# Substitutions in a nanobody directed at a PilZ protein

Target, a putative type IV pilus assembly PilZ protein from Desulfobacterales (possibly a single domain): MRPDERRKYPRIKTDNLMSYACTDDTGQELNQGIGTALDISQGGLLLESHSPIEAKKILLTFIDPDNEFFEINGEIAYCKEIKTGMFQTGIRFSENNKNIRKAIVSIVKTYNVQKQSEK

Starting nanobody: QVQLQESGGGLVQAGGSLRLSCAASGHTSSISAVGWFRQAPGKEREFVGAIIWATGATSYADSVKDRFTISRDNAKNTVYLEMNNLKPEDTAVYYCAATTASYGSLTDPDGYDYWGQGTQVTVSS

A model of the two together, with the target as the first chain:
């Protein structure tokens, strides 16, 4: 099945700041960093960062405008250097549950706040 | 309204270390991230690194990766830039900056709402 034939959820464009922490198969933390979510759906997220992300598992954390914490567990599908010093990482969410839906609602809320300040 | 004040700059020999401080006051609960920038004479302001206020996650420019470390002391509302293995090309005025936005790019100076006055770091050979 081709990737475009497997898309089951609409992708919402964003530029939300994301904190990340990566772990190996034993749960040991490998690295951490900051990235920008370029899009999100119920099934996954595209993360842009200035460092490569070489791990299997990733914990994404962000804060909405109301200072509420959100955490998303995912698995790294691919990481590609799109130009010198810039990486894009495809992340598939581990579960499609209430926490993912709440995170998406929060990202939509941030987008609406951003759009209002631009007008 | 957030006020930022840098301190800790000075003269140091190549290979040496300095720790800069960025003390935040005012409405510090609104801070989303703090960035460090530097500006050498005749050059544009350059991104050094950033920290997400609430999570402590950090990111660095390639030129300072593995030599510089950013940290936060939550109790003091202070962000630190620990600079090790300093080189003459690190000579610059160093600025801390804060943004209240939870979106955008942390490497772009235009994304920061509040700026400190700057502190001079001079690395002699």
């Amino acid at each position: 099945m081709r990737p475009d034939e497997r898309r089951k959820y609409p992708r919402i464009k964003t530029d939300n700041l994301m904190s990340y922490a990566c772990t190996d198969d034993t749960g040991q933390e490998l690295n951490q960093g900051i990235g920008t979510a370029l899009d999100i759906s119920q099934g996954g997220l595209l993360l842009e960062s200035h460092s490569p992300i070489e791990a299997k598992k990733i914990l994404l954390t962000f804060i909405d405008p109301d200072n509420e914490f959100f955490e998303i567990n995912g698995e790294i599908a691919y990481c590609k250097e799109i130009k010198t010093g810039m990486f894009q990482t495809g992340i598939r969410f581990s579960e499609n549950n209430k926490n993912i839906r709440k995170a998406i609602v929060s990202i939509v809320k941030t987008y609406n706040v951003q759009k209002q300040s631009e007008k | 309204q957030v006020q930022l004040q840098e301190s800790g700059g000075g003269l140091v020999q190549a290979g040496g270390s300095l720790r800069l401080s960025c003390a935040a006051s005012g409405h510090t609960s609104s801070i989303s991230a703090v960035g460090w920038f530097r500006q050498a004479p005749g050059k544009e302001r350059e991104f050094v690194g950033a920290i997400i206020w609430a999570t402590g996650a950090t990111s660095y420019a390639d030129s300072v990766k593995d030599r510089f470390t950013i940290s936060r002391d939550n109790a003091k509302n202070t962000v630190y830039l620990e600079m090790n293995n300093l080189k003459p090309e690190d000579t610059a005025v160093y600025y801390c900056a804060a943004t209240t936005a939870s979106y955008g790019s942390l490497t772009d100076p235009d994304g920061y709402d509040y700026w400190g006055q700057g502190t001079q770091v001079t690395v002699s050979s």

The site centres on target strand residues L17, S19, Q32 and I34. Binder CDR2 covers target S19, Q32, I34, I63 and F69, while CDR3 pairs its backbone with target D15 and L17 and reaches H50 and the helical Q114. Numbering is sequential along each chain and follows no antibody scheme.

All structures and effects on binding are computational predictions, not measurements. Each mutant is built from and compared with the parent, the best design up to that point.

## Mutant 1

The predicted interface of T58->K/Y103->N/G104->H is worse than that of the parent. The nanobody adopts another pose, in which position 58 loses its hydrogen bonds to target Q32. Binder residues 103 and 104 leave target D15 and pair with the backbone of F69, apparently a poorer docking point for CDR3.

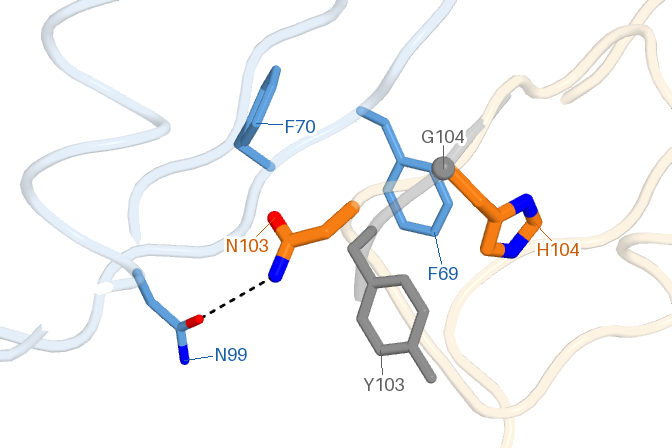
Y103->N/G104->H near target F69, F70 and N99, with the parent laid onto the new pose (old side chains gray, new orange, target blue). Throughout, dashed lines are the polar contacts of just the one model drawn; the text goes by what most predictions agree on, which may be fewer bonds.

## Mutant 2

With A50->F/T55->S/S102->Y/T107->Q, predicted binding moves sharply downward. In the parent, binder T55 hydrogen-bonds to target S19, S102 pairs with target L17, and T107 rests against target H50. The mutant cannot be placed reliably, so its contacts offer no explanation.

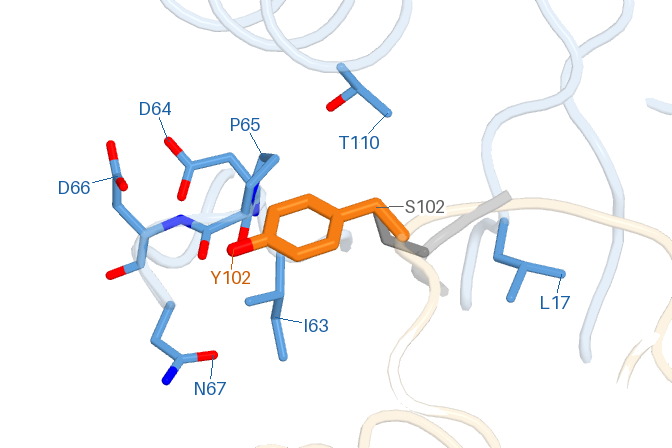
S102->Y laid onto the parent's pose, near target L17, D64, P65 and T110.

## Mutant 3

Given I52->K/G56->T/Y103->W, the mutant is expected to fall far short of the parent. No dependable binding mode emerges. Binder I52 normally covers hydrophobic target I34, where a lysine charge may be costly to bury, although the bulkier residues at 56 and 103 could also contribute.

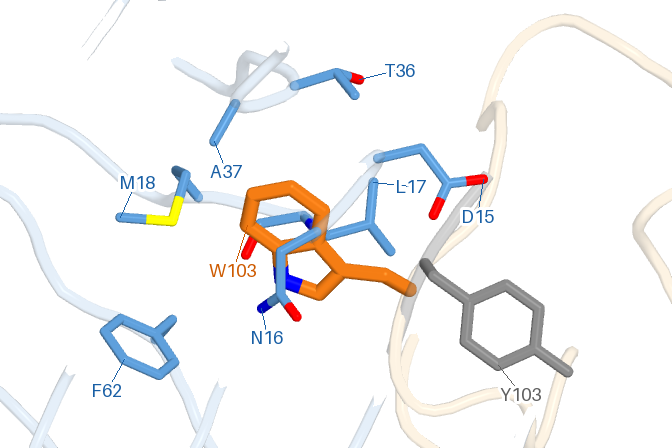
Y103->W laid onto the parent's pose, near target D15, N16 and L17.

## Mutant 4

If A57->L/G104->A/D108->N is introduced, the nanobody is predicted to bind less well. The pose changes: binder residue 57 moves from target S19 to F62 and I63, and residue 104 trades its backbone partner, target D15, for F69. Even a methyl group at 104 may disturb the original pairing. Position 108 has no consistent contact in either design.

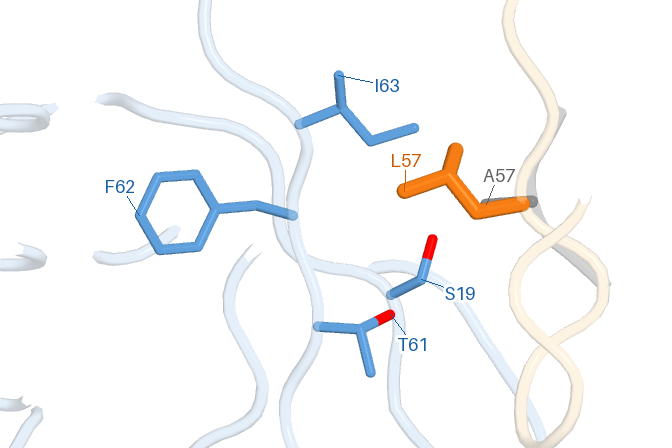
A57->L near target S19, F62 and I63, with the parent laid onto the new pose.

## Mutant 5

In brief, the prediction for A54->L/A57->M/G104->A is much worse binding. Binder L54 leaves target I63 and F69 for E29, Q32 and L59, while M57 spreads over target M18, S19, F62 and I63. Binder A104 again pairs with target F69 in an altered pose, for which the added hydrophobic contact does not seem to compensate.

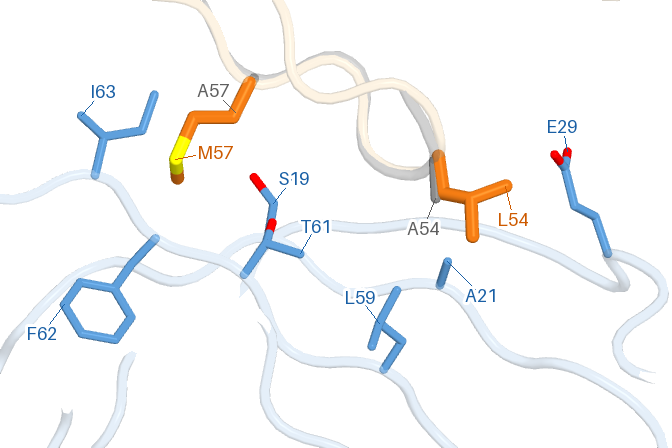
A54->L/A57->M near target S19, E29, L59 and I63, with the parent laid onto the new pose.

## Mutant 6

A57->Y/Y103->V is predicted to be a major setback. Binder Y57 meets target I63 instead of S19, and V103 leaves target D15 and Q114 for E68, F70 and N99. The pose shifts even with binder G104 intact, suggesting, together with mutants 4 and 5, that position 57 has little room.

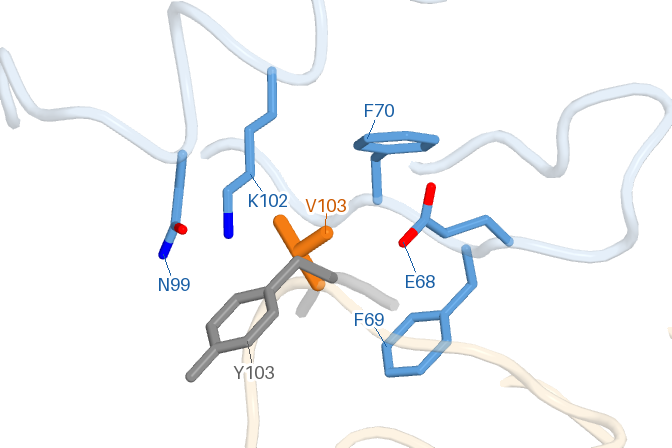
Y103->V near target E68, F70 and N99, with the parent laid onto the new pose.

## Mutant 7

The modelled interface of T55->D/L106->F is better than that of the parent. Binder D55 keeps a hydrogen bond to target S19 and adds one to T61, as suits a carboxylate between two hydroxyls. Binder F106 retains target L17 and I34 and extends to G35 and H50, while Y103 gains target T110. Either substitution could be responsible, and both are carried forward.

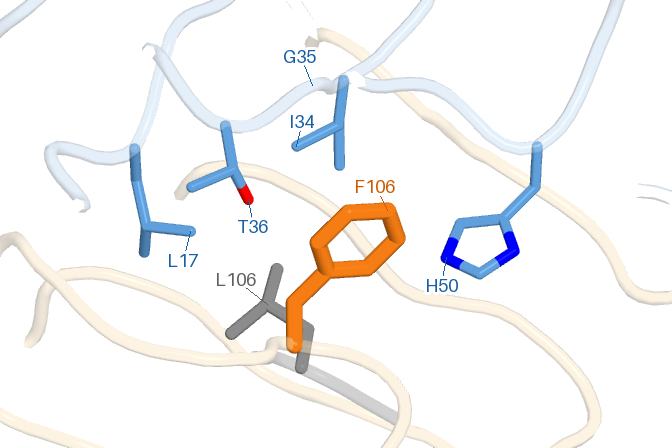
L106->F with target L17, I34, G35 and H50.

## Mutant 8

For S32->H/Y103->L, the direction of predicted binding is downward. Binder H32, like the serine, only grazes the target. L103 keeps the tyrosine's partners and adds target N16 and Y111, but binder F106 loses target H50. That loss may matter, though the contacts do not clearly explain the decline.

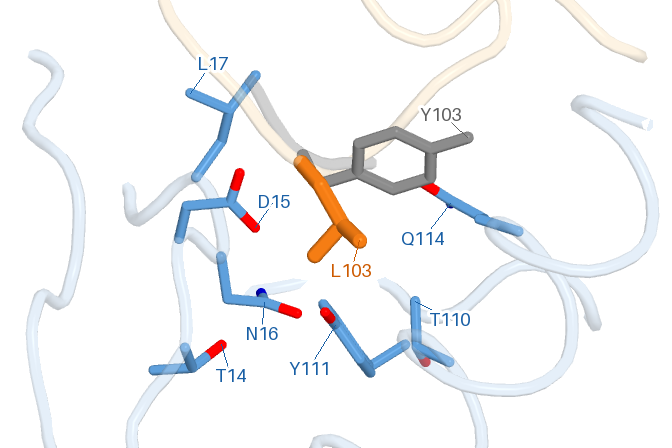
Y103->L with target D15, N16, T110, Y111 and Q114.

## Mutant 9

Given S32->H/S59->D/S102->L/F106->L, the mutant is expected to surpass the parent. Binder L102 preserves the backbone pairing with target L17 and now reaches D64, P65, T110 and Q114, plausibly filling space that serine leaves empty. Binder D59 adds hydrogen bonds to target H50 and the I34 backbone, and nearby binder Y60 and D62 bond to target H50 and S51, respectively.

Binder H32 settles against target I63. The restored L106 gives up target G35 and H50, and binder residues 54, 55 and 57 shed some contacts. The whole set passes to the new parent, which also retains D55.

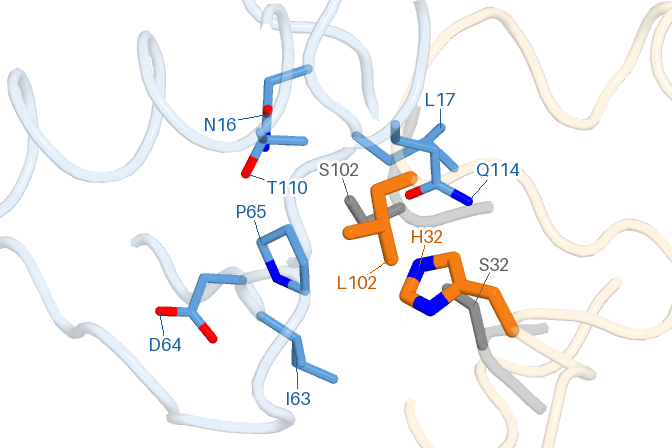
S32->H/S102->L with target L17, I63, P65, T110 and Q114.

## Mutant 10

If D59->N/Y103->V/G104->Y is made, computed binding is far weaker. No reliable pose is found. Asparagine removes the charge beside target H50, and tyrosine may crowd the spot where the binder G104 backbone bonds to target D15 and T36, but neither explanation is tested alone.

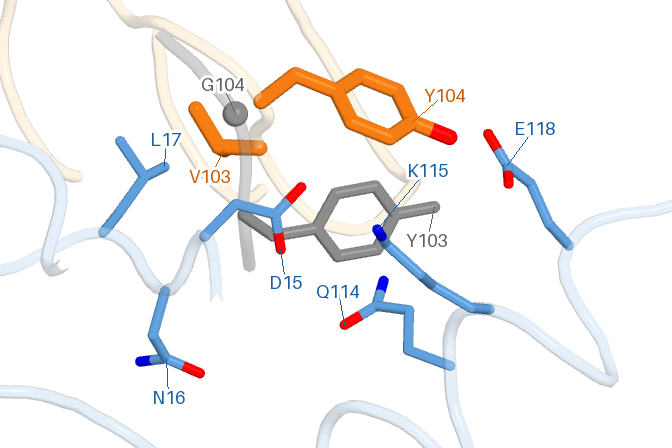
Y103->V/G104->Y laid onto the parent's pose, near target D15, Q114 and K115.

## Mutant 11

The computed verdict on H32->Y/T58->F/G104->R is much worse. Binder R104 loses the glycine's backbone bonds to target D15 and T36 and merely brushes the surface. F58 lies against target Q32 without the threonine's hydrogen bond, and binder residue 32 shifts from target I63 to L17. The lost polar anchors are a plausible cause.

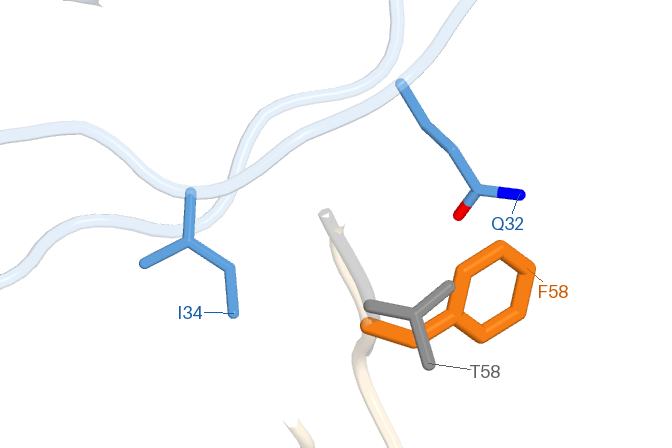
T58->F with target Q32 and I34.

## Mutant 12

D55->T/A101->S/Y103->L is a predicted improvement. Binder S101 hydrogen-bonds to target Q114, which alanine, lacking a hydroxyl, only skims. The restored T55 touches target I63 as well as F69, and L103 exchanges target K115 for N16 while keeping D15 and Q114.

All three substitutions enter the parent. Y103->L also occurs in the unfavorable mutant 8, so its value may depend on context, or its companions may supply the gain.

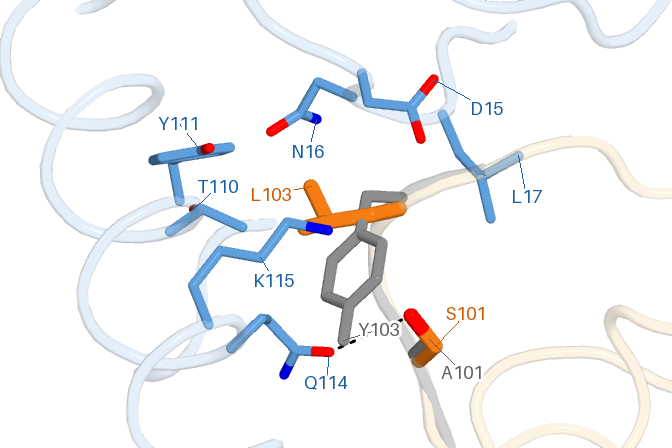
A101->S/Y103->L with target D15, N16 and Q114.

## Mutant 13

The predicted interface of S105->N/L106->I is about as good as that of the parent, which is retained. Binder I106 covers target L17 and I34 just as leucine does, consistent with a conservative aliphatic exchange. N105 stays peripheral, lightly touching target L17, T36 and now E48.

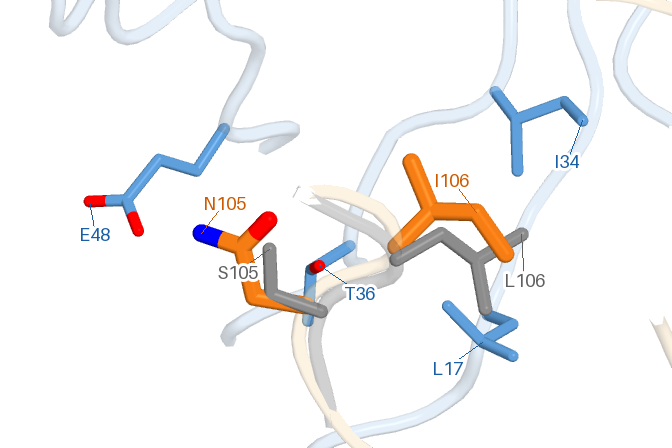
S105->N/L106->I with target L17, I34, T36 and E48.

## Mutant 14

With T58->L/S101->T/L103->M, predicted binding shows essentially no movement. Binder T101 conserves the hydroxyl and the bond to target Q114. M103 trades target N16 for T110 and Y111, and L58 bonds to target Q32 through its backbone. The new contacts bring no evident benefit, and the parent stands.

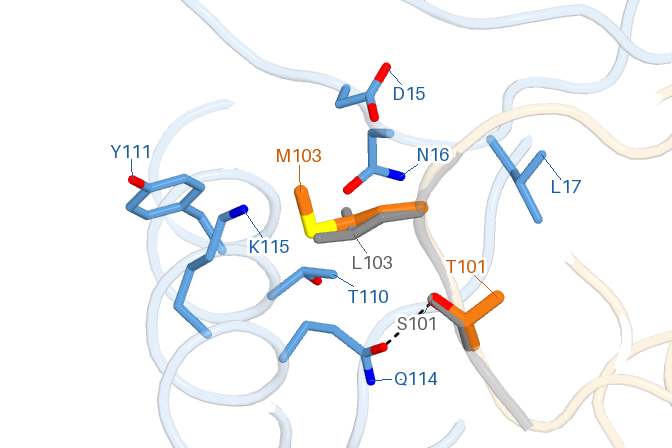
S101->T/L103->M with target D15, T110, Y111 and Q114.

## Mutant 15

Given D59->Y/L102->I/T107->N, the mutant is expected to bind far less well than the parent. Its placement is uncertain. Binder D59 and T107 both engage target H50 in the parent, so that patch is altered twice. The β-branched isoleucine may also fit poorly where leucine lies among target L17, P65 and T110.

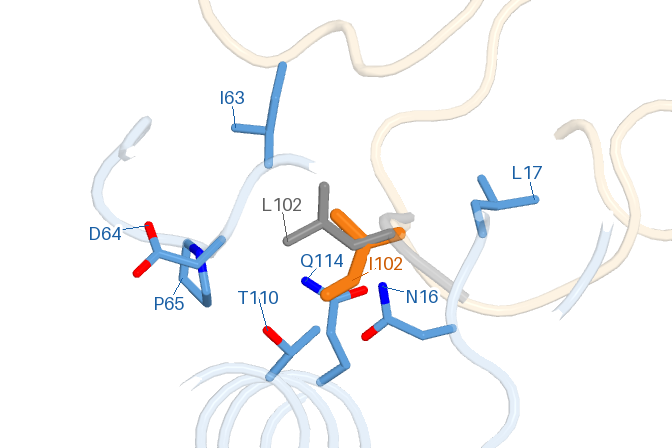
L102->I laid onto the parent's pose, near target L17, P65 and T110.

## Mutant 16

If A57->F/D59->M/L102->I is made, modelled binding is much poorer. Again there is no trustworthy pose. Methionine cannot reproduce the aspartate's hydrogen bond to target H50, and phenylalanine adds bulk near target S19. Because L102->I accompanies loss of binder D59 here and in mutant 15, their effects cannot be separated.

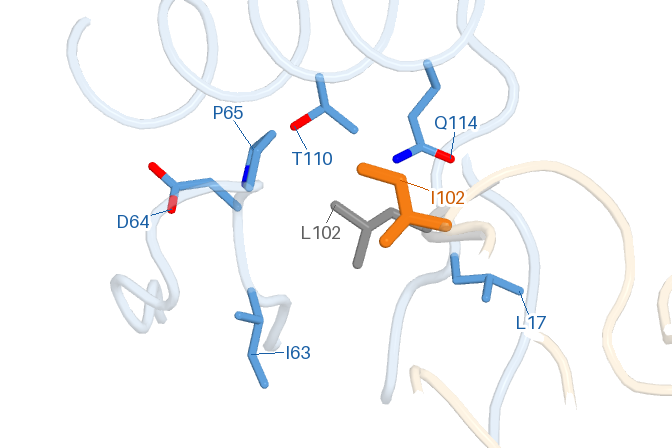
L102->I laid onto the parent's pose, near target D64, P65 and Q114.

## Mutant 17

In short, D59->S/L102->G is computed to be far worse. Binder G102 still pairs with target L17 but loses D64, P65, T110 and Q114, while S59 keeps only target I34. The bonds from binder D62 to target S51 and from S101 to target Q114 also vanish. Backbone pairing thus appears insufficient without the surrounding side-chain contacts.

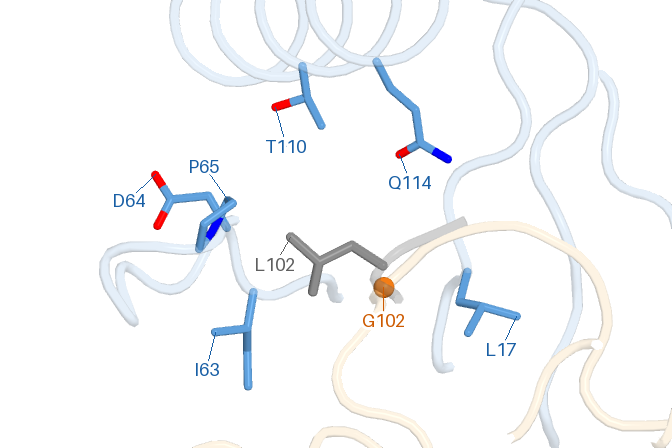
L102->G with target L17, D64, P65, T110 and Q114.

## Mutant 18

I52->V/L103->I/G104->N/L106->P is predicted to be a large setback. Binder N104 keeps the bond to target T36 but loses those to D15, and P106 retains target I34 but releases L17. Binder D62 also loses target S51. V52 and I103 preserve most earlier contacts, which points tentatively to positions 104 and 106.

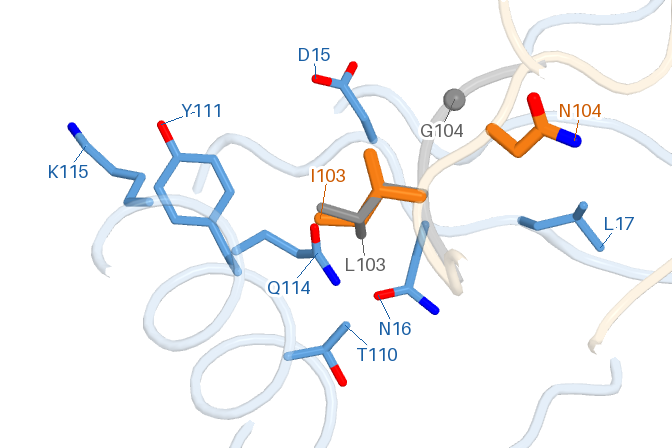
L103->I/G104->N with target D15, N16, L17 and Q114.

## Final design and target preferences

The best design is mutant 12, which carries S32->H/S59->D/A101->S/S102->L/Y103->L relative to the start and is predicted to bind far better, with a confidently modelled interface.

Final nanobody: QVQLQESGGGLVQAGGSLRLSCAASGHTSSIHAVGWFRQAPGKEREFVGAIIWATGATDYADSVKDRFTISRDNAKNTVYLEMNNLKPEDTAVYYCAATTSLLGSLTDPDGYDYWGQGTQVTVSS

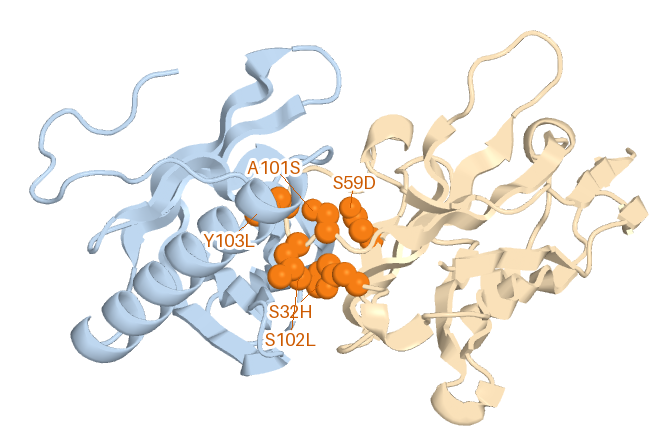
The final complex, with the target pale blue, the binder pale orange and side chains that differ from the start as orange spheres.

The predictions favor a CDR3 whose backbone pairs with target L17 and D15 through binder positions 102 and 104. They favor glycine at 104, leucine at 102 to reach target P65 and the helix, and a small hydroxyl residue at 101 for target Q114. Leucine or methionine serves at 103. Target I34 is covered by hydrophobic binder residues 52 and 106, the latter also meeting target L17 and accepting leucine, isoleucine or phenylalanine. Aspartate at binder 59 engages target H50 alongside binder F47 and T107, and binder D62 bonds to target S51. Binder H32 and T55 cover the target I63/F69 patch.

The changes to avoid are replacing binder G104, D59 or L102, enlarging A57, and placing lysine at 52 or proline at 106. Each appears only in mutants with weaker predicted binding, though always alongside other substitutions, so these preferences remain inferences.